User: The target is human epidermal growth factor receptor kinase substrate 8-like protein 2 (EPS8L2): MHETSQYHVQHLATFIMDKSEAITSVDDAIRKLVQLSSKEKIWTQEMLLQVNDQSLRLLDIESQEELEDFPLPTVQRSQTVLNQLRYPSVLLLVCQDSEQSKPDVHFFHCDEVEAELVHEDIESALADCRLGKKMRPQTLKGHQEKIRQRQSILPPP

The starting nanobody is: QVQLVESGGGMVQPGGSLRLSCAASGFTFSSYAMSWVRRAPGKGPEWVSTISGSGGSTSYADSVKGRFTISRDNAKNTLYLQMNSLKPEDTALYYCAREPFRYYGSGPYFDYWGQGTQVTVSS

In silico complex, binder last:
């Protein structure tokens, strides 16, 4: 049983993995982040990343408000990006719910605990999830509703 | 429940000014970047401006730079858009929108937005 872990991180950027954006791989997304950081100031946000047996939760560091909840089955990939950015220790997550047509890639700077250690914790939680742990129905339903709203780029009528 | 309610639209002559407001409830307002998006008749949505959760960083579409000012009052849970030197092409339904994350690329992604407030600029 995986216990809840919590890490201080800085969200750097999120990209939609879409060929119209020239982002069809993780390497494409990393290149875009490097280009972005060299041309303009990245708007960072301080967060707590919680790893538990059902999801990766992101909370605002100041308010403790849950900003996002990534159910573990929606996490396609966790990977470290070391020393390729002006940030020495970066974690990336690729997330896609079954109702999303394109995955998202999220980048976080790990300033307290090295990205490799955070990544290993996430991989352990994913491995436990793959061994048949059920997600609570309430958690999955709430996430799917938020994803449906996010996939709309048009304002409601 | 997250709710965003825009107000302050109306009819104005070219060169005039309007101030839009967006009342936010159901979430910790200061934790989220907020945007204005507009939809002109017969066109798709166009991003206008974004402000960080703290209010310390702002960005604007080229079409509105120097004329529009985004601001927020986190104590009142309210987002604002001051629109000066209005042009007929600014005529649109203006929406207040919340960003779940700072997305980069062809357009921001929003998880909640309001019903909009109409701005009409005509002589």
């Amino acid at each position: 049983m995986h216990e809840t872990s919590q890490y201080h991180v800085q969200h750097l950027a999120t990209f939609i993995m879409d060929k119209s954006e020239a982002i069809t791989s993780v390497d494409d997304a990393i290149r875009k982040l490097v280009q972005l950081s060299s041309k303009e100031k990245i708007w960072t946000q301080e967060m707590l990343l919680q790893v538990n047996d059902q999801s990766l939760r992101l909370l605002d560091i100041e308010s403790q408000e849950e900003l996002e909840d990534f159910p573990l089955p929606t996490v396609q990939r966790s990977q470290t990006v070391l020393n390729q950015l002006r940030y020495p220790s970066v974690l990336l997550l690729v997330c896609q719910d079954s109702e999303q047509s394109k995955p998202d890639v999220h980048f976080f700077h790990c300033d307290e605990v090295e990205a490799e250690l955070v990544h290993e914790d996430i991989e352990s939680a994913l491995a436990d999830c793959r061994l048949g742990k059920k997600m609570r129905p309430q958690t999955l339903k709430g996430h799917q509703e938020k994803i449906r709203q996010r996939q709309s780029i048009l304002p409601p009528p | 429940q997250v709710q965003l309610v825009e107000s302050g639209g109306g009819m104005v002559q070219p060169g005039g000014s309007l101030r839009l407001s967006c009342a936010a409830s159901g979430f910790t307002f200061s934790s989220y970047a907020m945007s204005w998006v507009r939809r002109a008749p017969g066109k798709g949505p166009e991003w206008v401006s974004t402000i960080s959760g703290s209010g310390g960083s702002t960005s604007y579409a080229d079409s509105v730079k120097g004329r529009f000012t985004i601001s927020r009052d986190n104590a009142k849970n309210t987002l604002y858009l001051q629109m000066n030197s209005l042009k007929p092409e600014d005529t649109a339904l203006y929406y207040c929108a919340r960003e779940p994350f700072r997305y980069y690329g062809s357009g921001p992604y929003f998880d909640y937005w309001g019903q909009g407030t109409q701005v009409t600029v005509s002589s």

Model: All structures and binding effects here are predicted, not measured, and may be mistaken.

User: Would swapping the starting binder for the A33G, A75S, K87R, G114S variant improve our hit?

Model: No, it's predicted to be a lateral change. None of these positions holds a steady target contact before or after. The pose shifts, bringing binder Val37 against target Ile153, but the start remains the running best.

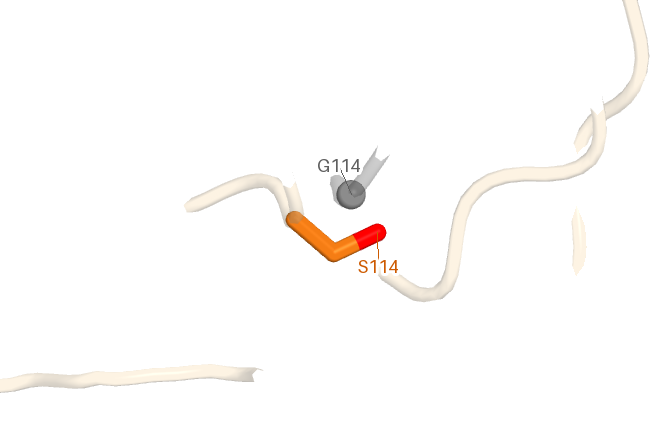
G114S has no target residue close enough to draw; close-ups show old side chains in gray, new ones in orange and target residues in blue. The close-ups each come from a single predicted structure, whose polar contacts are dashed; a bond that most other predictions lack is treated as absent in the text.

User: Sort A75S alone: stronger binder, weaker binder, or no change?

Model: Weaker, by prediction, so it is dropped. Neither alanine nor serine at this framework position engages the target. The pose moves, but the contacts don't explain the loss.

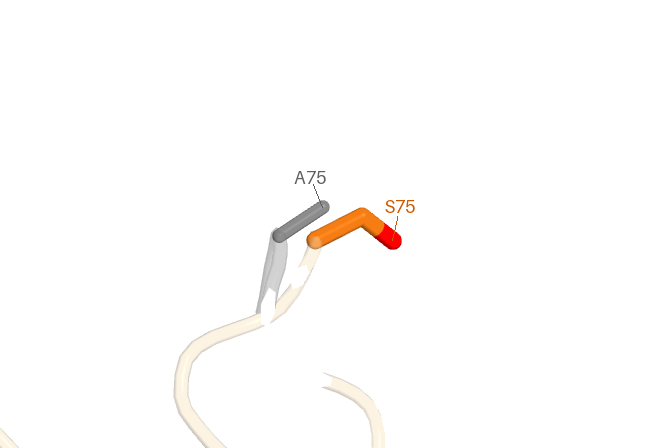
A75S is shown, with no target residue nearby.

User: What do R39Q, T50A and W113S do to target engagement?

Model: Stronger engagement is predicted, making this the running best. Binder Ala50 rests on target Trp43, as threonine does. In the framework, Gln39 grazes target Pro155 and now Pro156, while Ser113 gives up tryptophan's packing against target Leu154. The pose shifts, and this step cannot credit any one replacement.

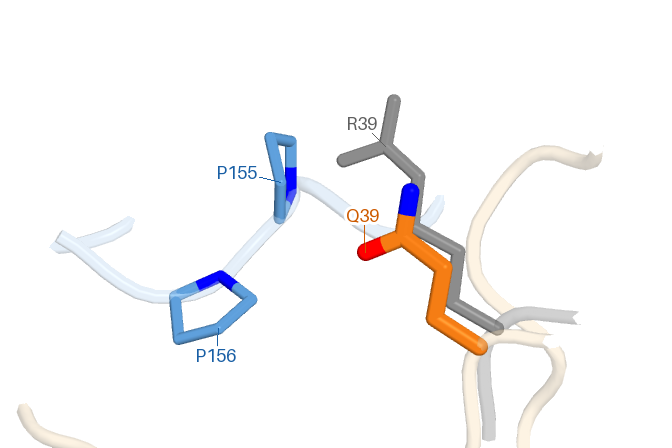
R39Q is shown beside target Pro155 and Pro156.

User: Is the A50V, R102Y variant worse at binding than the running best?

Model: No, they're predicted to be comparable, and neither replacement is kept. Both positions still lie against target Trp43. In CDR3, Tyr102 loses arginine's backbone hydrogen bond to target Thr14 but bonds to the backbone of target Pro155 and meets Pro157. These changes may offset each other.

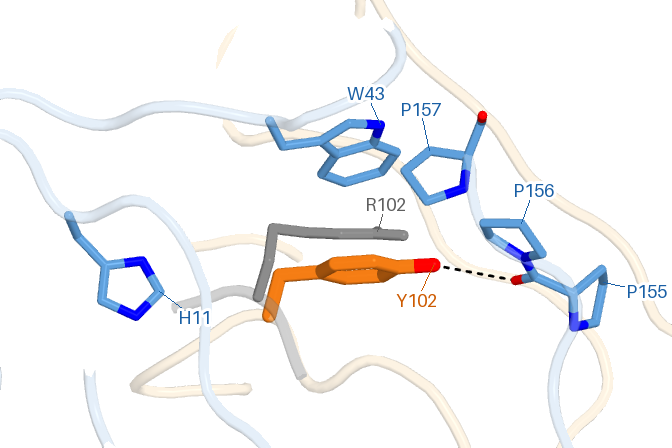
R102Y is shown with target His11, Trp43 and Pro155 to Pro157.

User: With P108T, does the binder hold on any differently?

Model: Yes, it's modelled to hold on better and becomes the running best. Binder Pro108 in CDR3 has no steady contact, whereas Thr108 pairs backbone to backbone with target Gln151. Proline lacks an amide hydrogen and restricts the chain, so removing it plausibly allows this pairing.

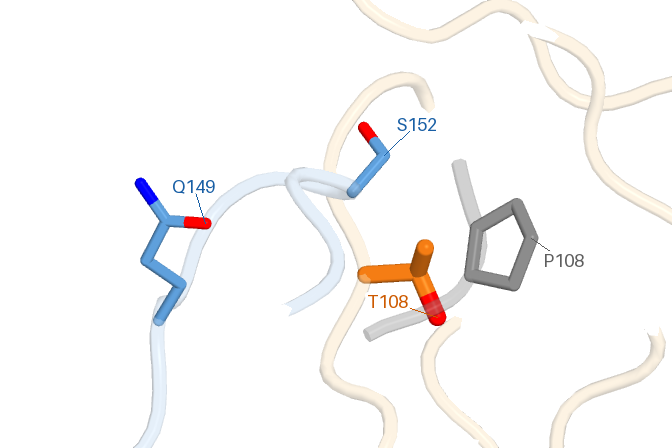
P108T is shown near target Gln149 and Ser152.

User: Would adding S30K and T108K improve our hit?

Model: No, a large setback is predicted. Binder position 30 in CDR1 stays out of contact. In a different pose, Lys108 trades the pairing with target Gln151 for a bond to the Arg148 backbone, and lies against target Ile153 and Arg150. Repulsion from that arginine may contribute.

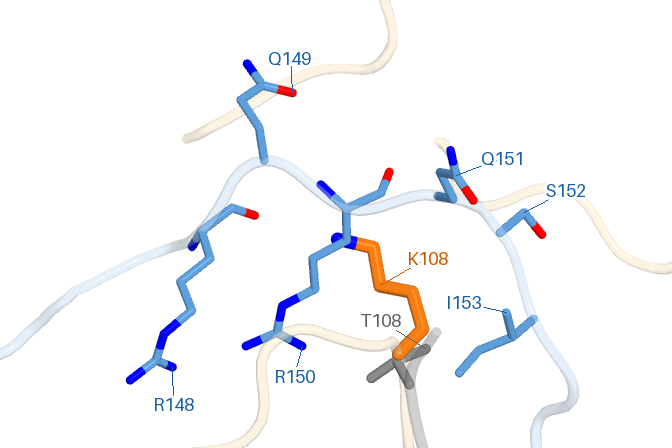
T108K is shown along target Arg148 to Ile153, with the old binder laid onto the new pose.

User: Where does M11L with S113R belong: stronger, weaker, or no change?

Model: No change in predicted binding, so the running best stands. Framework position 11 makes no lasting contact either way, and position 113 merely goes from brushing target Pro155 to brushing Gln149.

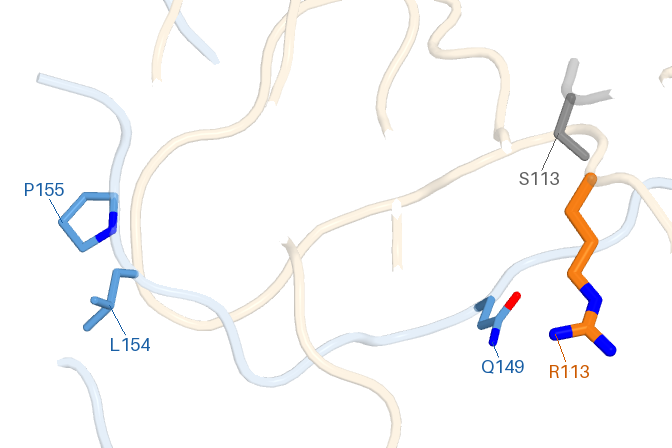
S113R is shown with target Gln149, Leu154 and Pro155.

User: Predict the consequence of T108K alone for engagement.

Model: Probably weaker, though the prediction is uncertain, and Thr108 stays. The backbone pairing moves from target Gln151 to Ile153. Meanwhile binder Pro100 and Tyr104 lose hydrogen bonds to target Gln45 and Lys41, respectively, which might account for a decline.

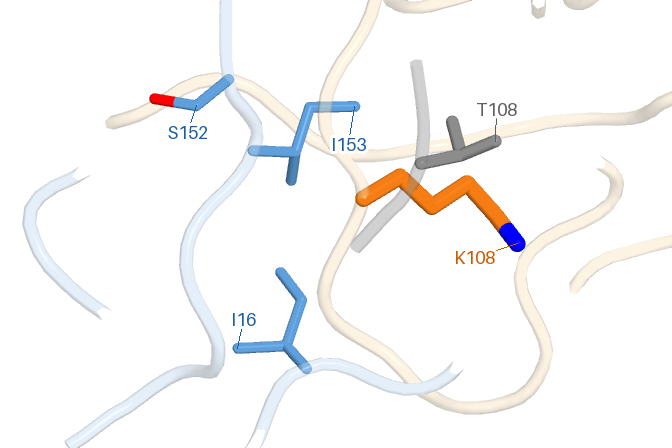
T108K is shown with target Ile16, Ser152 and Ile153.

User: Is the T108K, Y109S, S113R variant worse than the running best?

Model: No, computed binding is comparable, and nothing carries forward. Binder Lys108 exchanges backbone pairing for contact with target Pro155, and Ser109 loses tyrosine's packing along target Arg148 to Arg150. New contacts in the shifted pose, including binder Arg113 against target Pro156, may compensate.

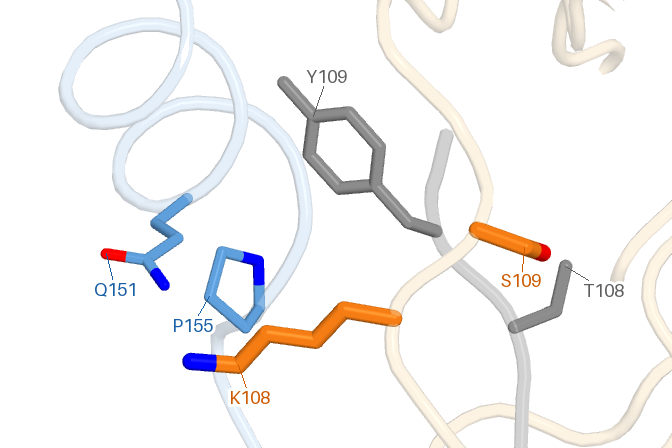
T108K and Y109S are shown with target Gln151 and Pro155, the old binder overlaid on the new pose.

User: If we swap in Q1E, S59D and T108K, does the hold change?

Model: Yes, it's predicted to hold on better, and all three enter the running best. Binder position 1 remains out of contact, and Asp59, like serine, only skims target Trp43. Lys108 moves the backbone pairing from target Gln151 to Ile153, while binder Val37, Phe101 and Gly107 gain contacts with target Ile153, Phe108 and Glu21, respectively. Since T108K alone probably hurts, its effect seems to depend on its companions.

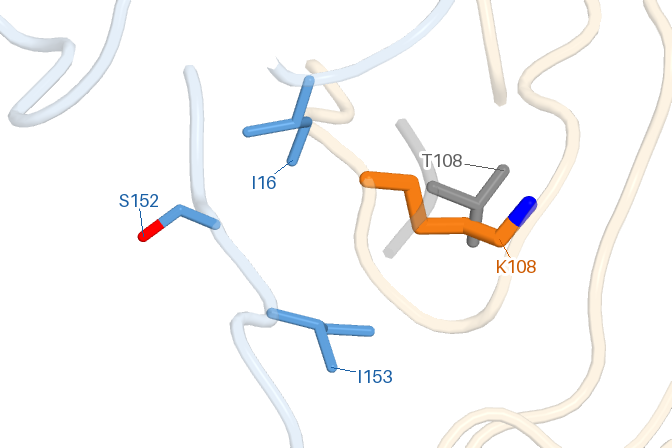
T108K is shown beside target Ile16, Ser152 and Ile153.

User: Would swapping the running best for the A50T variant improve our hit?

Model: No, it's a large predicted setback, so Ala50 stays. Here this CDR2 alanine only lightly touches target Trp43, while threonine presses against it. The pose shifts, and binder Val37 and Pro45 lose target Ile153. Threonine's hydroxyl may suit this spot poorly; bulk alone is a doubtful explanation, as similarly sized valine is tolerated alongside R102Y.

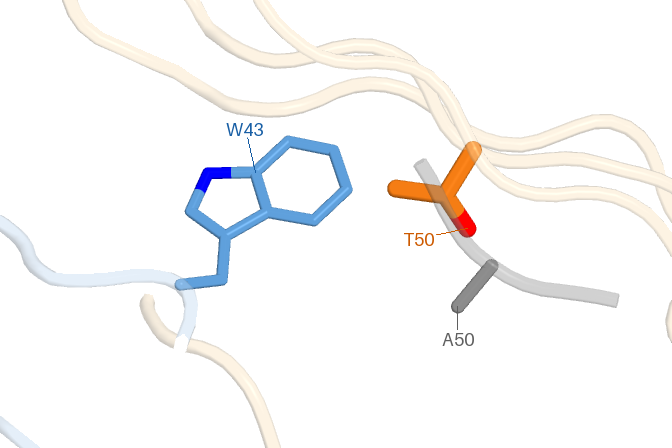
A50T is shown beside target Trp43.

User: Sort G107K with K108L: stronger, weaker, or no change?

Model: A far weaker binder is predicted, and both are dropped. In the running best, the backbones of Gly107 and Lys108 bond to target Glu21 and Ile153, respectively. The variant cannot be placed reliably, so its contacts are unknown. The loop may need glycine's flexibility, but neither replacement is tested alone.

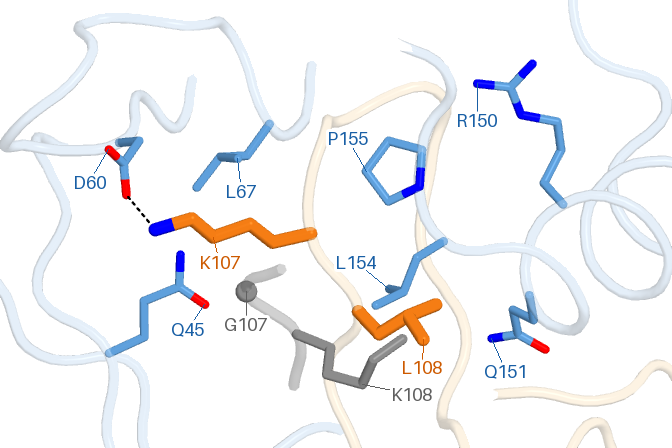
G107K and K108L are shown with target residues including Gln45, Asp60 and Arg150, the old binder overlaid on the new pose.

User: What consequence does K108T have for engagement?

Model: Weaker engagement is expected, so Lys108 stays. Threonine keeps the pairing with target Ile153 and even adds hydrogen bonds there and to Ser152. However, binder Phe101 loses target Phe70 and Phe108, and binder Tyr109 loses target Ile16. In this background, that hydrophobic packing may outweigh the extra bonds.

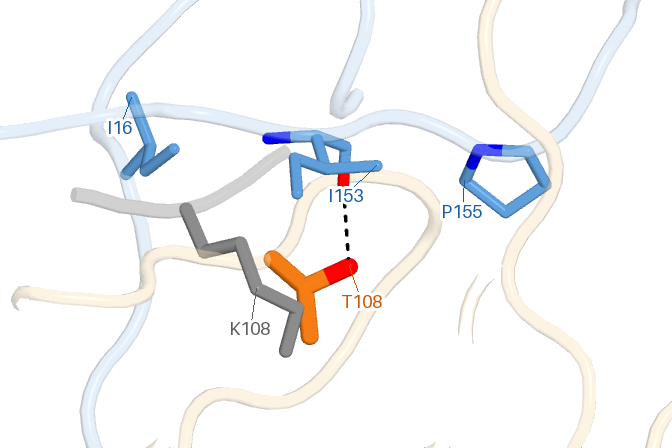
K108T is shown with target Ile16, Ile153 and Pro155.

User: Is the P100Y, F110V variant worse at binding?

Model: Yes, far worse by prediction, so it is discarded. Binder Tyr100 turns proline's glancing contacts into packing against target Leu67 and a bond to Gln149. But Val110 loses phenylalanine's snug fit against target Gln151 and Ile153, along with its backbone bond. Binder Thr28 and Ser31 also lose hydrogen bonds. Either replacement could be responsible.

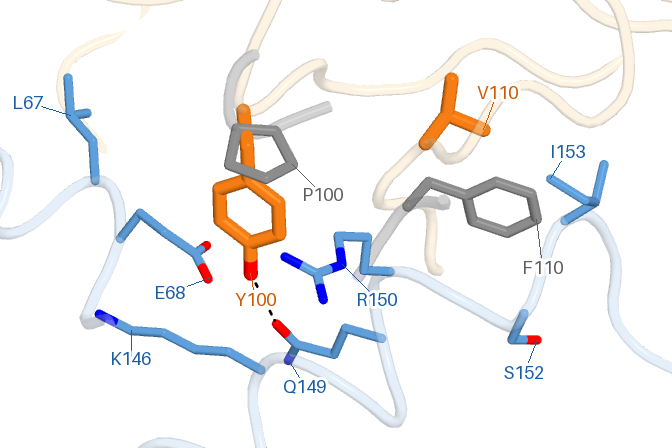
P100Y and F110V are shown with target residues including Leu67, Gln149 and Ile153.

User: Which design comes out best overall?

Model: The one carrying Q1E, R39Q, T50A, S59D, P108K and W113S: EVQLVESGGGMVQPGGSLRLSCAASGFTFSSYAMSWVRQAPGKGPEWVSAISGSGGSTDYADSVKGRFTISRDNAKNTLYLQMNSLKPEDTALYYCAREPFRYYGSGKYFDYSGQGTQVTVSS

Its predicted binding is far better than the start's, with moderate confidence in the interface.

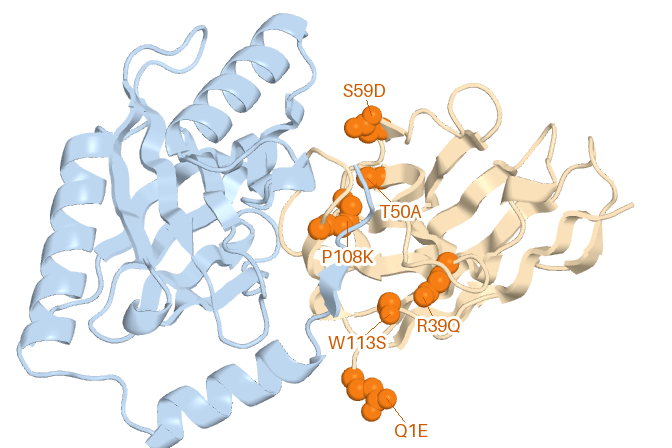
The final complex shows the target in pale blue, the binder in pale orange and the changed side chains as orange spheres.

User: What does this target want from a binder?

Model: The predictions favor an aromatic CDR3. Binder Phe101 sits among target Met47, Leu58, Phe70 and Phe108. Binder Tyr103 and Tyr109 cover target Ile16, Tyr104 meets target Phe15 and Leu36, and Phe110 joins framework Val37 and Pro45 around target Ile153.

Backbone bonds tie binder Arg102 and Tyr104 to target Thr14, Ser106 and Gly107 to target Glu21, and Lys108 and Phe110 to target Ile153 and Gln151. In CDR1, the small hydroxyl side chains of Thr28 and Ser31 suit target Glu65 and Asp60. Many of these positions are never varied, so their preferences are inferred from contacts.

The predictions also favor alanine at binder position 50, facing target Trp43, and lysine at 108 when Glu1 and Asp59 accompany it. They argue against threonine at 50, proline at 108, and the pairs S30K with T108K, G107K with K108L, and P100Y with F110V.